Single-residue edits to a nanobody against a Burkholderiaceae DUF4154 protein

The target was a DUF4154 domain-containing protein from Burkholderiaceae. Its modelled binding site was largely helical, with contributions from strands and a loop, and mixed aromatic and aliphatic side chains with polar and charged ones.

Target sequence: MMWMRRCIALSLCTAGSVAAWHAHAQTDLRKLESAYIFNFTQFTQWPADRMRNGELRVCASAHSSLRDALAALDGRAVGARVWRFTSLAEKRFADCDVLALDDGDNTNAEVRDALASDDALLVIAGVGASAPGEPVVLLIAQDDHLRFDINNTEALRRKLVLSSKLLRLARRLK

Starting nanobody (VHH) sequence: DVQLVESGGGLVQPGGSLRLSCAASESLSSIDMMAWYRQGPGEQRELVAVILDPTIIFYADSVKGRFTISRDNAKNMVYLLMSNLRPEDTAVYYCNRQMSGPWGQGTQVTVSS

All structures and effects on binding described here were computed, and none was measured. Residues were numbered sequentially along each chain, not by an antibody scheme. In the starting model, the binder's CDR1 and CDR2 lay against the target's helical stretch from Leu32 to Phe43, with CDR2 also reaching Arg76. CDR3 met target Tyr36, His145 and Phe148, and framework residues gathered around target Asp144. Each step made one edit to the parent sequence, meaning the best design up to that point.

The first step, binder Met33 to Val in CDR1, scored about level with the starting design, which remained the parent sequence. Methionine had rested against target Ala35 and Tyr36, whereas valine met Asn39 in a shifted pose. Binder Ile31 lost its contacts with target Asn39 and Phe43, while binder Lys64 gained a salt bridge to target Asp28, so gains and losses may have cancelled.

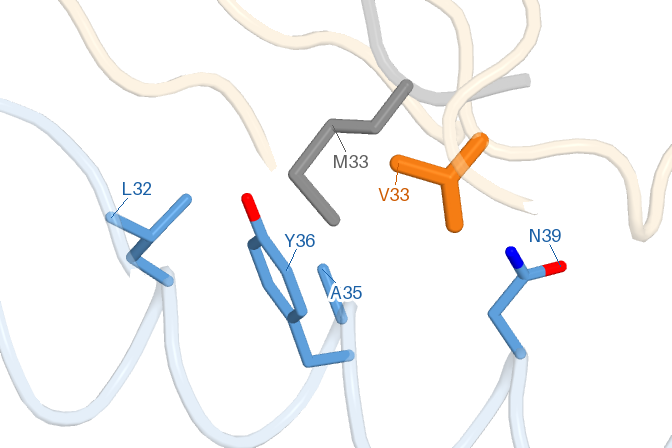
Binder Met33 to Val, with the old side chain in gray, the new one in orange, and target Leu32, Ala35, Tyr36 and Asn39 in blue. Throughout, dashed lines are the polar contacts of just the one model drawn; the text follows the consensus of the predictions, so the two can differ.

Binder Ser29 to Gln, also in CDR1, was predicted to bind better and was carried forward. Serine had made no consistent contact with the target, and the longer glutamine only grazed target Lys165. So marginal a contact did not clearly explain the gain.

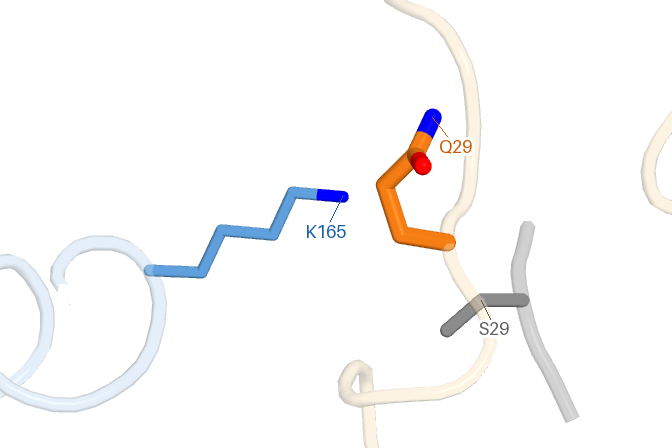
Binder Ser29 to Gln, shown with target Lys165.

Binder Met33 to Ile was expected to enhance affinity greatly, and it joined the parent sequence. Isoleucine kept methionine's packing against target Ala35 and Tyr36 and added Asn39. Elsewhere, binder Leu47 and Gln98 gained contacts with target Asp28 and Leu32, respectively, and binder Tyr59 formed a backbone hydrogen bond to target Lys31. Branched like valine but one carbon larger, isoleucine probably fitted this helical surface more snugly than either valine or the flexible methionine.

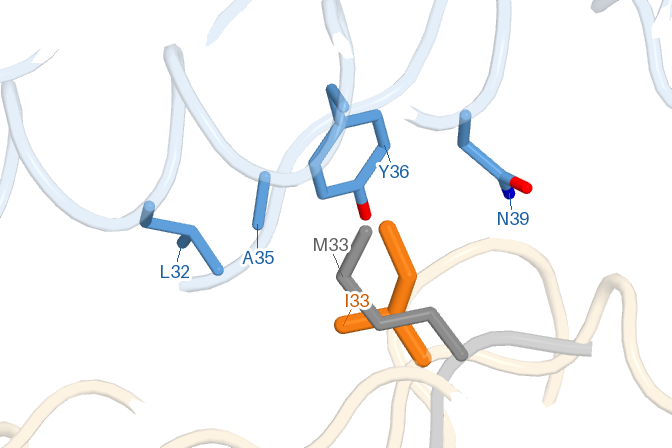
Binder Met33 to Ile beside target Leu32, Ala35, Tyr36 and Asn39.

In CDR1, binder Ile31 to Val scored far below the parent sequence and was dropped. Isoleucine had packed against target Phe43, Lys165, Leu166 and Leu169. Valine preserved the backbone hydrogen bond to target Asn39 but none of that packing, and binder Gln98 lost its packing against target Leu32 and Tyr36. The shorter side chain apparently could not reach this largely hydrophobic patch.

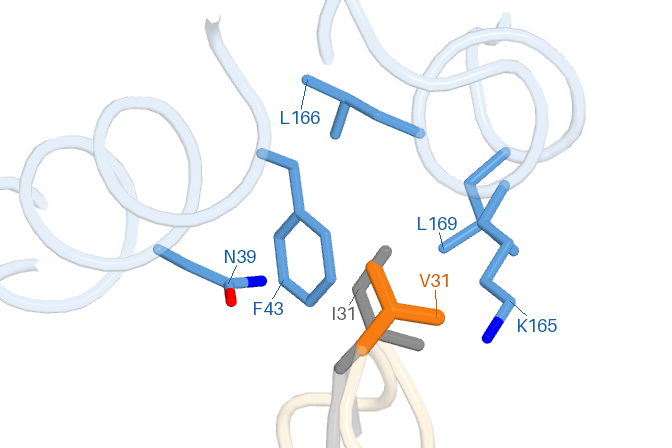
Binder Ile31 to Val with target Asn39, Phe43, Lys165, Leu166 and Leu169.

The next edit, binder Ile56 to Glu in CDR2, was computed to be strongly unfavorable and was not kept. Isoleucine had lain against target Phe38, Leu73 and Arg76. Glutamate still touched Phe38 and formed a salt bridge with Arg76, but lost Leu73. The new ion pair probably did not repay the cost of stripping water from a carboxylate beside nonpolar residues.

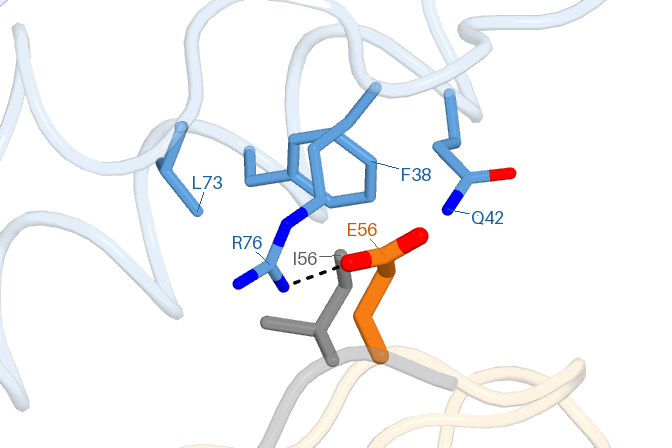
Binder Ile56 to Glu near target Phe38, Gln42, Leu73 and Arg76.

Binder Thr55 to Ala, in CDR2, underperformed in silico by a wide margin, and threonine stayed. Threonine had hydrogen-bonded to target Arg76 through both its backbone and its side chain. The alanine variant could not be placed reliably on the target, leaving its contacts unknown. Loss of the hydroxyl group was a plausible but unconfirmed cause.

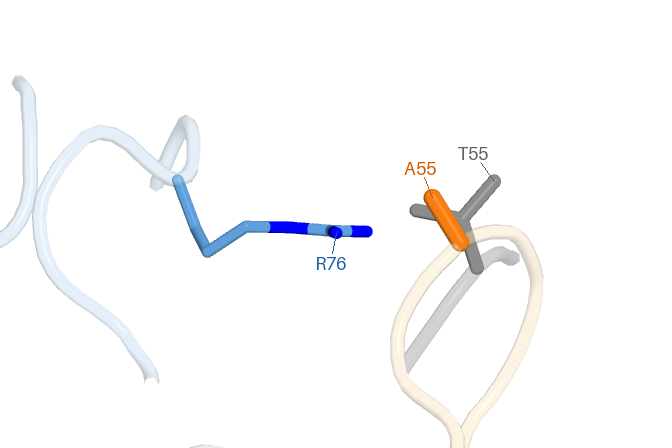
Binder Thr55 to Ala with target Arg76, the variant superimposed on the earlier design's pose.

Changing binder Ile31 to Lys was expected to reduce affinity sharply, and the parent sequence stood. Lysine retained the backbone hydrogen bond to target Asn39 and lay against Gln42 and Phe43, but gave up Lys165, Leu166 and Leu169. Its charged tip was presumably ill suited to the target's leucines and may also have been repelled by Lys165.

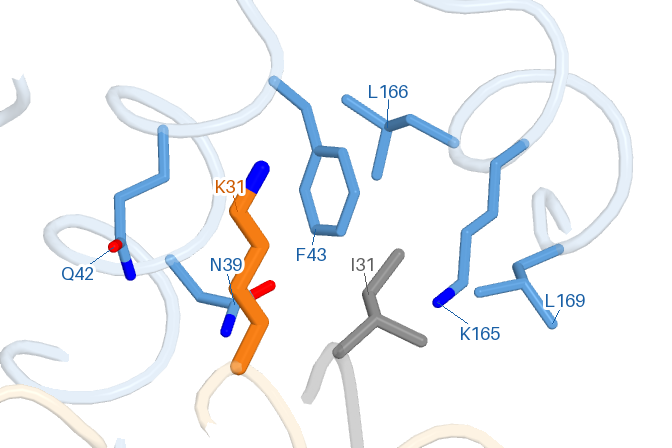
Binder Ile31 to Lys with target Asn39, Gln42, Phe43, Lys165, Leu166 and Leu169.

In CDR3, binder Ser100 to Ala left predicted binding essentially unchanged and was not adopted. Serine had only brushed target Leu169, and alanine made a similarly faint contact with target His145. The hydroxyl group seemed to contribute little at this edge of the interface.

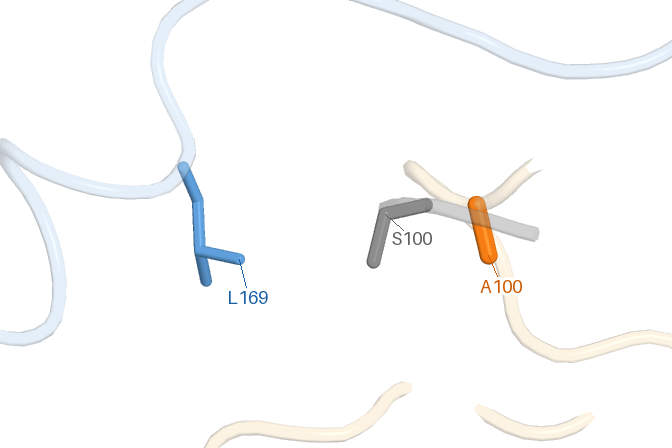
Binder Ser100 to Ala, shown with target Leu169.

Binder Tyr59 to Phe in CDR2 was computed to be neutral, so tyrosine remained. Both residues hydrogen-bonded to target Lys31 through the backbone, an interaction that did not need the ring's hydroxyl group. Binder Asn96 took over from Gln98 in contacting target His145, with no evident net effect.

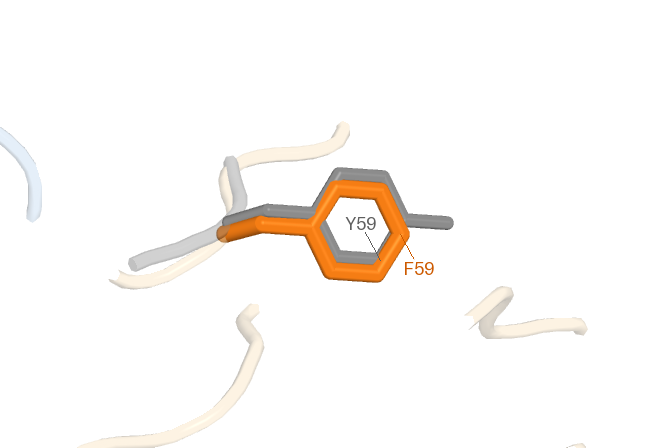
Binder Tyr59 to Phe, with no target residue near enough to be drawn.

Binder Ile56 to Leu scored on a par with the parent sequence and was not carried forward. Leucine held on to target Phe38 and Arg76 and exchanged Leu73 for Ala35. This surface appeared to tolerate a differently branched aliphatic side chain of the same size.

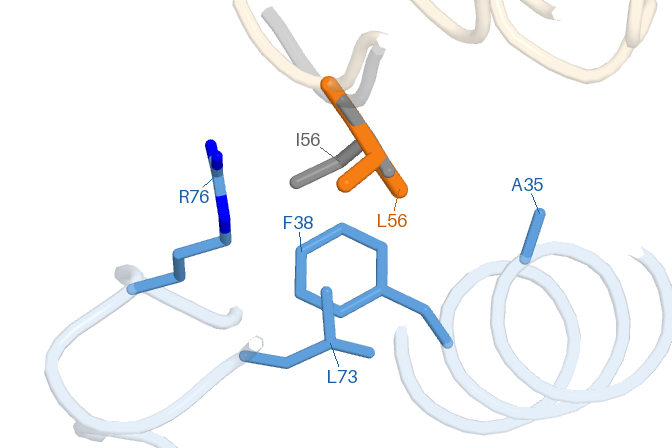
Binder Ile56 to Leu beside target Ala35, Phe38, Leu73 and Arg76.

With binder Ile56 to Trp, the design was predicted to bind far worse, and the edit was discarded. The nanobody adopted a different pose, in which tryptophan lay against target Asn39, Phe40, Phe43, Phe148, Leu166 and Leu169 instead of Phe38, Leu73 and Arg76. The indole ring was probably too bulky for the original location, and its extensive new packing did not signal a better interface overall.

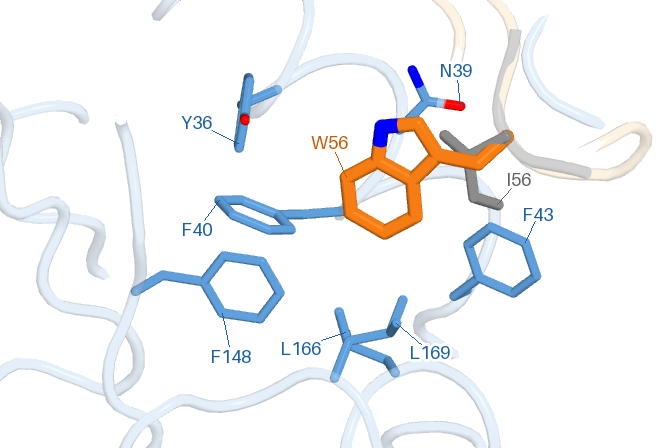
Binder Ile56 to Trp with target Tyr36, Asn39, Phe40, Phe43, Phe148, Leu166 and Leu169, the old binder superimposed on the new pose.

Binder Phe58 to Glu, in CDR2, scored below the parent sequence and was set aside. The phenyl ring had covered target Lys31, Ala35 and Leu73. Glutamate touched only Lys31 and formed no salt bridge despite their opposite charges. The lost nonpolar packing was the likely cost.

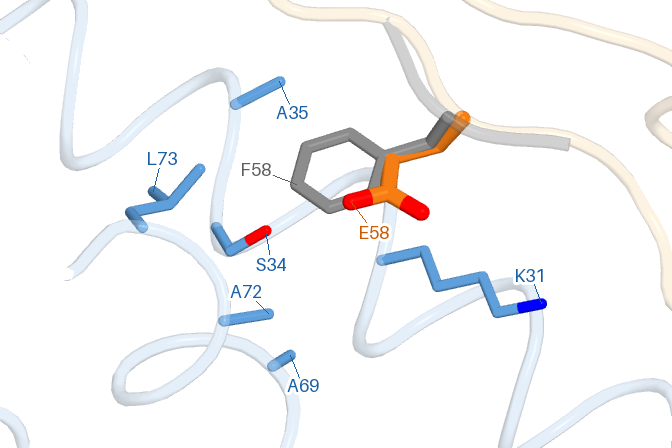
Binder Phe58 to Glu with target Lys31, Ser34, Ala35, Ala69, Ala72 and Leu73.

Binder Ile56 to Val outperformed the parent sequence in silico and was incorporated into it. Valine maintained the packing against target Phe38 and Leu73 while giving up that against Arg76. Binder Phe58 gained a contact with target Ser34, as did binder Arg45 with target Asp144. A smaller side chain that was still nonpolar may have let its neighbors settle closer, which would also fit the neutral result for leucine and the poor one for tryptophan.

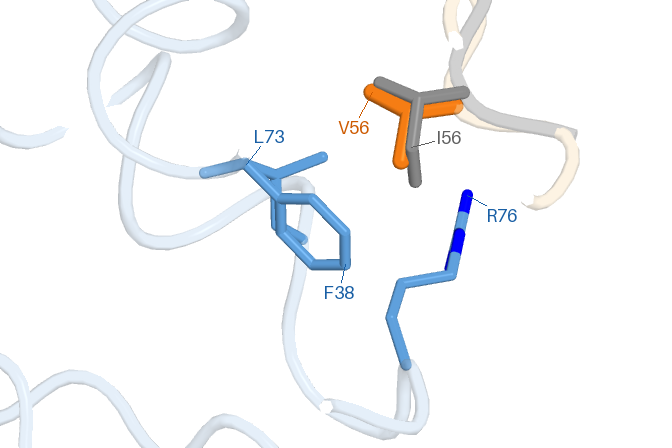
Binder Ile56 to Val near target Phe38, Leu73 and Arg76.

The following step, binder Ile31 to Phe, was computed to be unfavorable, and isoleucine was retained. Phenylalanine kept the backbone hydrogen bond to target Asn39 and the packing against Phe43 and Lys165, but lost Leu166 and Leu169. Binder Tyr37 and Arg45 also ceased to pack against target Asp144. Valine, lysine and phenylalanine all missed the same target leucines, suggesting that shape mattered here as well as hydrophobicity.

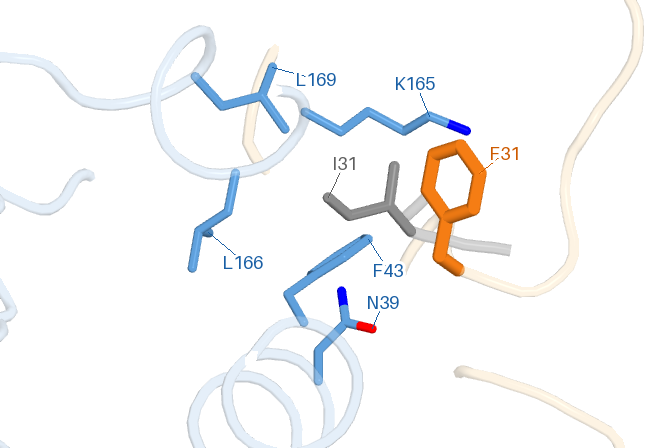
Binder Ile31 to Phe with target Asn39, Phe43, Lys165, Leu166 and Leu169.

Binder Leu52 to Gln in CDR2 was expected to reduce affinity and was not kept. Leucine had rested on target Phe38 and Asn39, whereas glutamine stayed on Asn39, left Phe38 and hydrogen-bonded to Gln42. Binder Val50 and Val56 lost their contacts with target Leu32 and Phe38, respectively, although binder Thr55 picked up Phe38 and Arg76. The added hydrogen bond apparently did not offset the disturbed nonpolar packing.

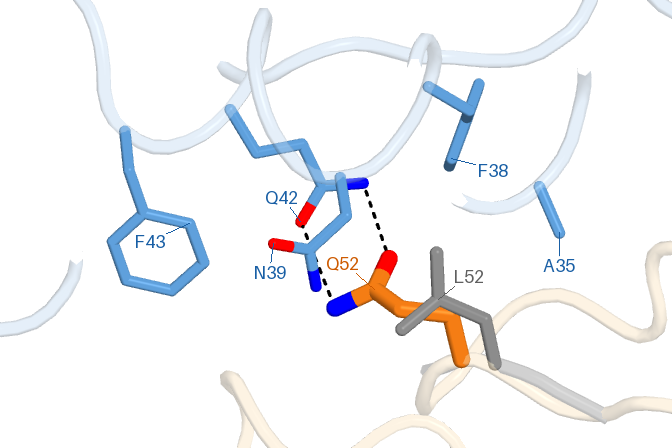
Binder Leu52 to Gln beside target Ala35, Phe38, Asn39, Gln42 and Phe43.

The design carrying binder Phe58 to Tyr was predicted to bind much worse, so phenylalanine stayed. Tyrosine remained against target Lys31 and hydrogen-bonded to Asp28, but lost Ser34, Ala35 and Leu73. Further hydrogen bonds appeared elsewhere, while binder Val50 and Val56 again parted from target Leu32 and Phe38. Accommodating the hydroxyl group may have drawn the ring off the nonpolar surface that glutamate had also failed to cover.

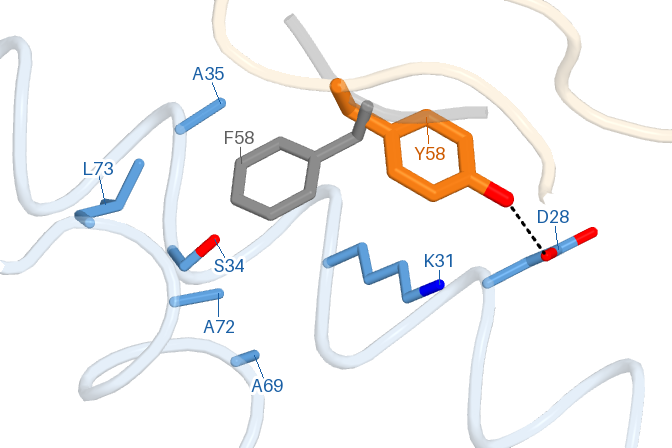
Binder Phe58 to Tyr with target Asp28, Lys31, Ser34, Ala35, Ala69, Ala72 and Leu73.

Binder Ser100 to Thr made no appreciable difference in silico, and the parent sequence was unchanged. Serine had no persistent target contact in this design, and threonine only skimmed target Leu169. As with alanine, the position seemed too peripheral for a small change to matter.

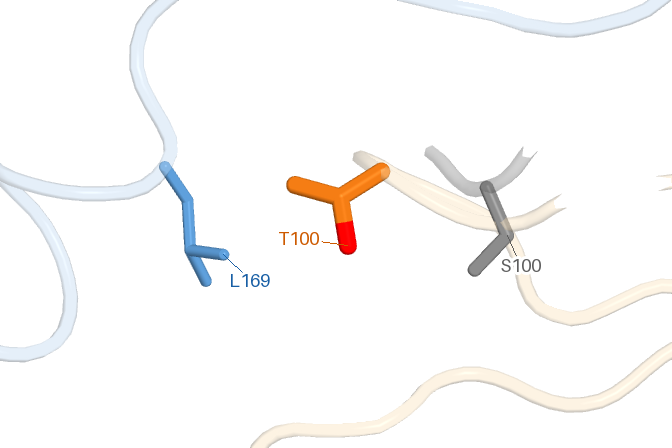
Binder Ser100 to Thr, shown with target Leu169.

The best design overall combined Ser29 to Gln, Met33 to Ile and Ile56 to Val. It was predicted to bind far better than the starting nanobody, and its interface was modelled with confidence.

Final nanobody sequence: DVQLVESGGGLVQPGGSLRLSCAASESLQSIDIMAWYRQGPGEQRELVAVILDPTVIFYADSVKGRFTISRDNAKNMVYLLMSNLRPEDTAVYYCNRQMSGPWGQGTQVTVSS

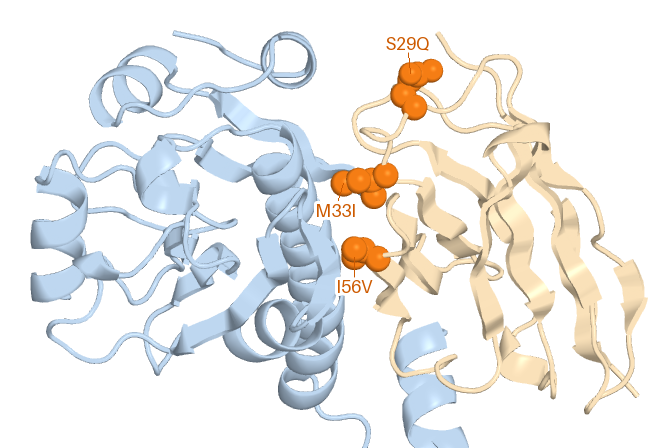
The whole final complex, with the target in pale blue, the binder in pale orange and the side chains that differ from the start as orange spheres.

Taken together, the predictions favored closely fitting nonpolar side chains in CDR1 and CDR2. Isoleucine was preferred at binder position 31, reaching target Phe43, Leu166 and Leu169, and at position 33, against target Tyr36 and Asn39. In CDR2, the favored residues were Leu52 on target Phe38 and Asn39, a small aliphatic Val56 on target Phe38 and Leu73, and Phe58 across target Lys31, Ser34, Ala35 and Leu73. Binder Gln29 and Thr55 were also preferred, for less certain reasons, while positions 59 and 100 tolerated conservative edits. Binder Gln98 and Met99 met target Tyr36, and binder Tyr37, Arg45 and Trp103 surrounded target Asp144, but their requirements were not tested. The predictions argued against charge at binder positions 31, 56 and 58, a shorter or aromatic side chain at 31, a bulky ring at 56, and added polarity at 52 or 58. At these positions, a new hydrogen bond or salt bridge was not predicted to make up for lost hydrophobic packing.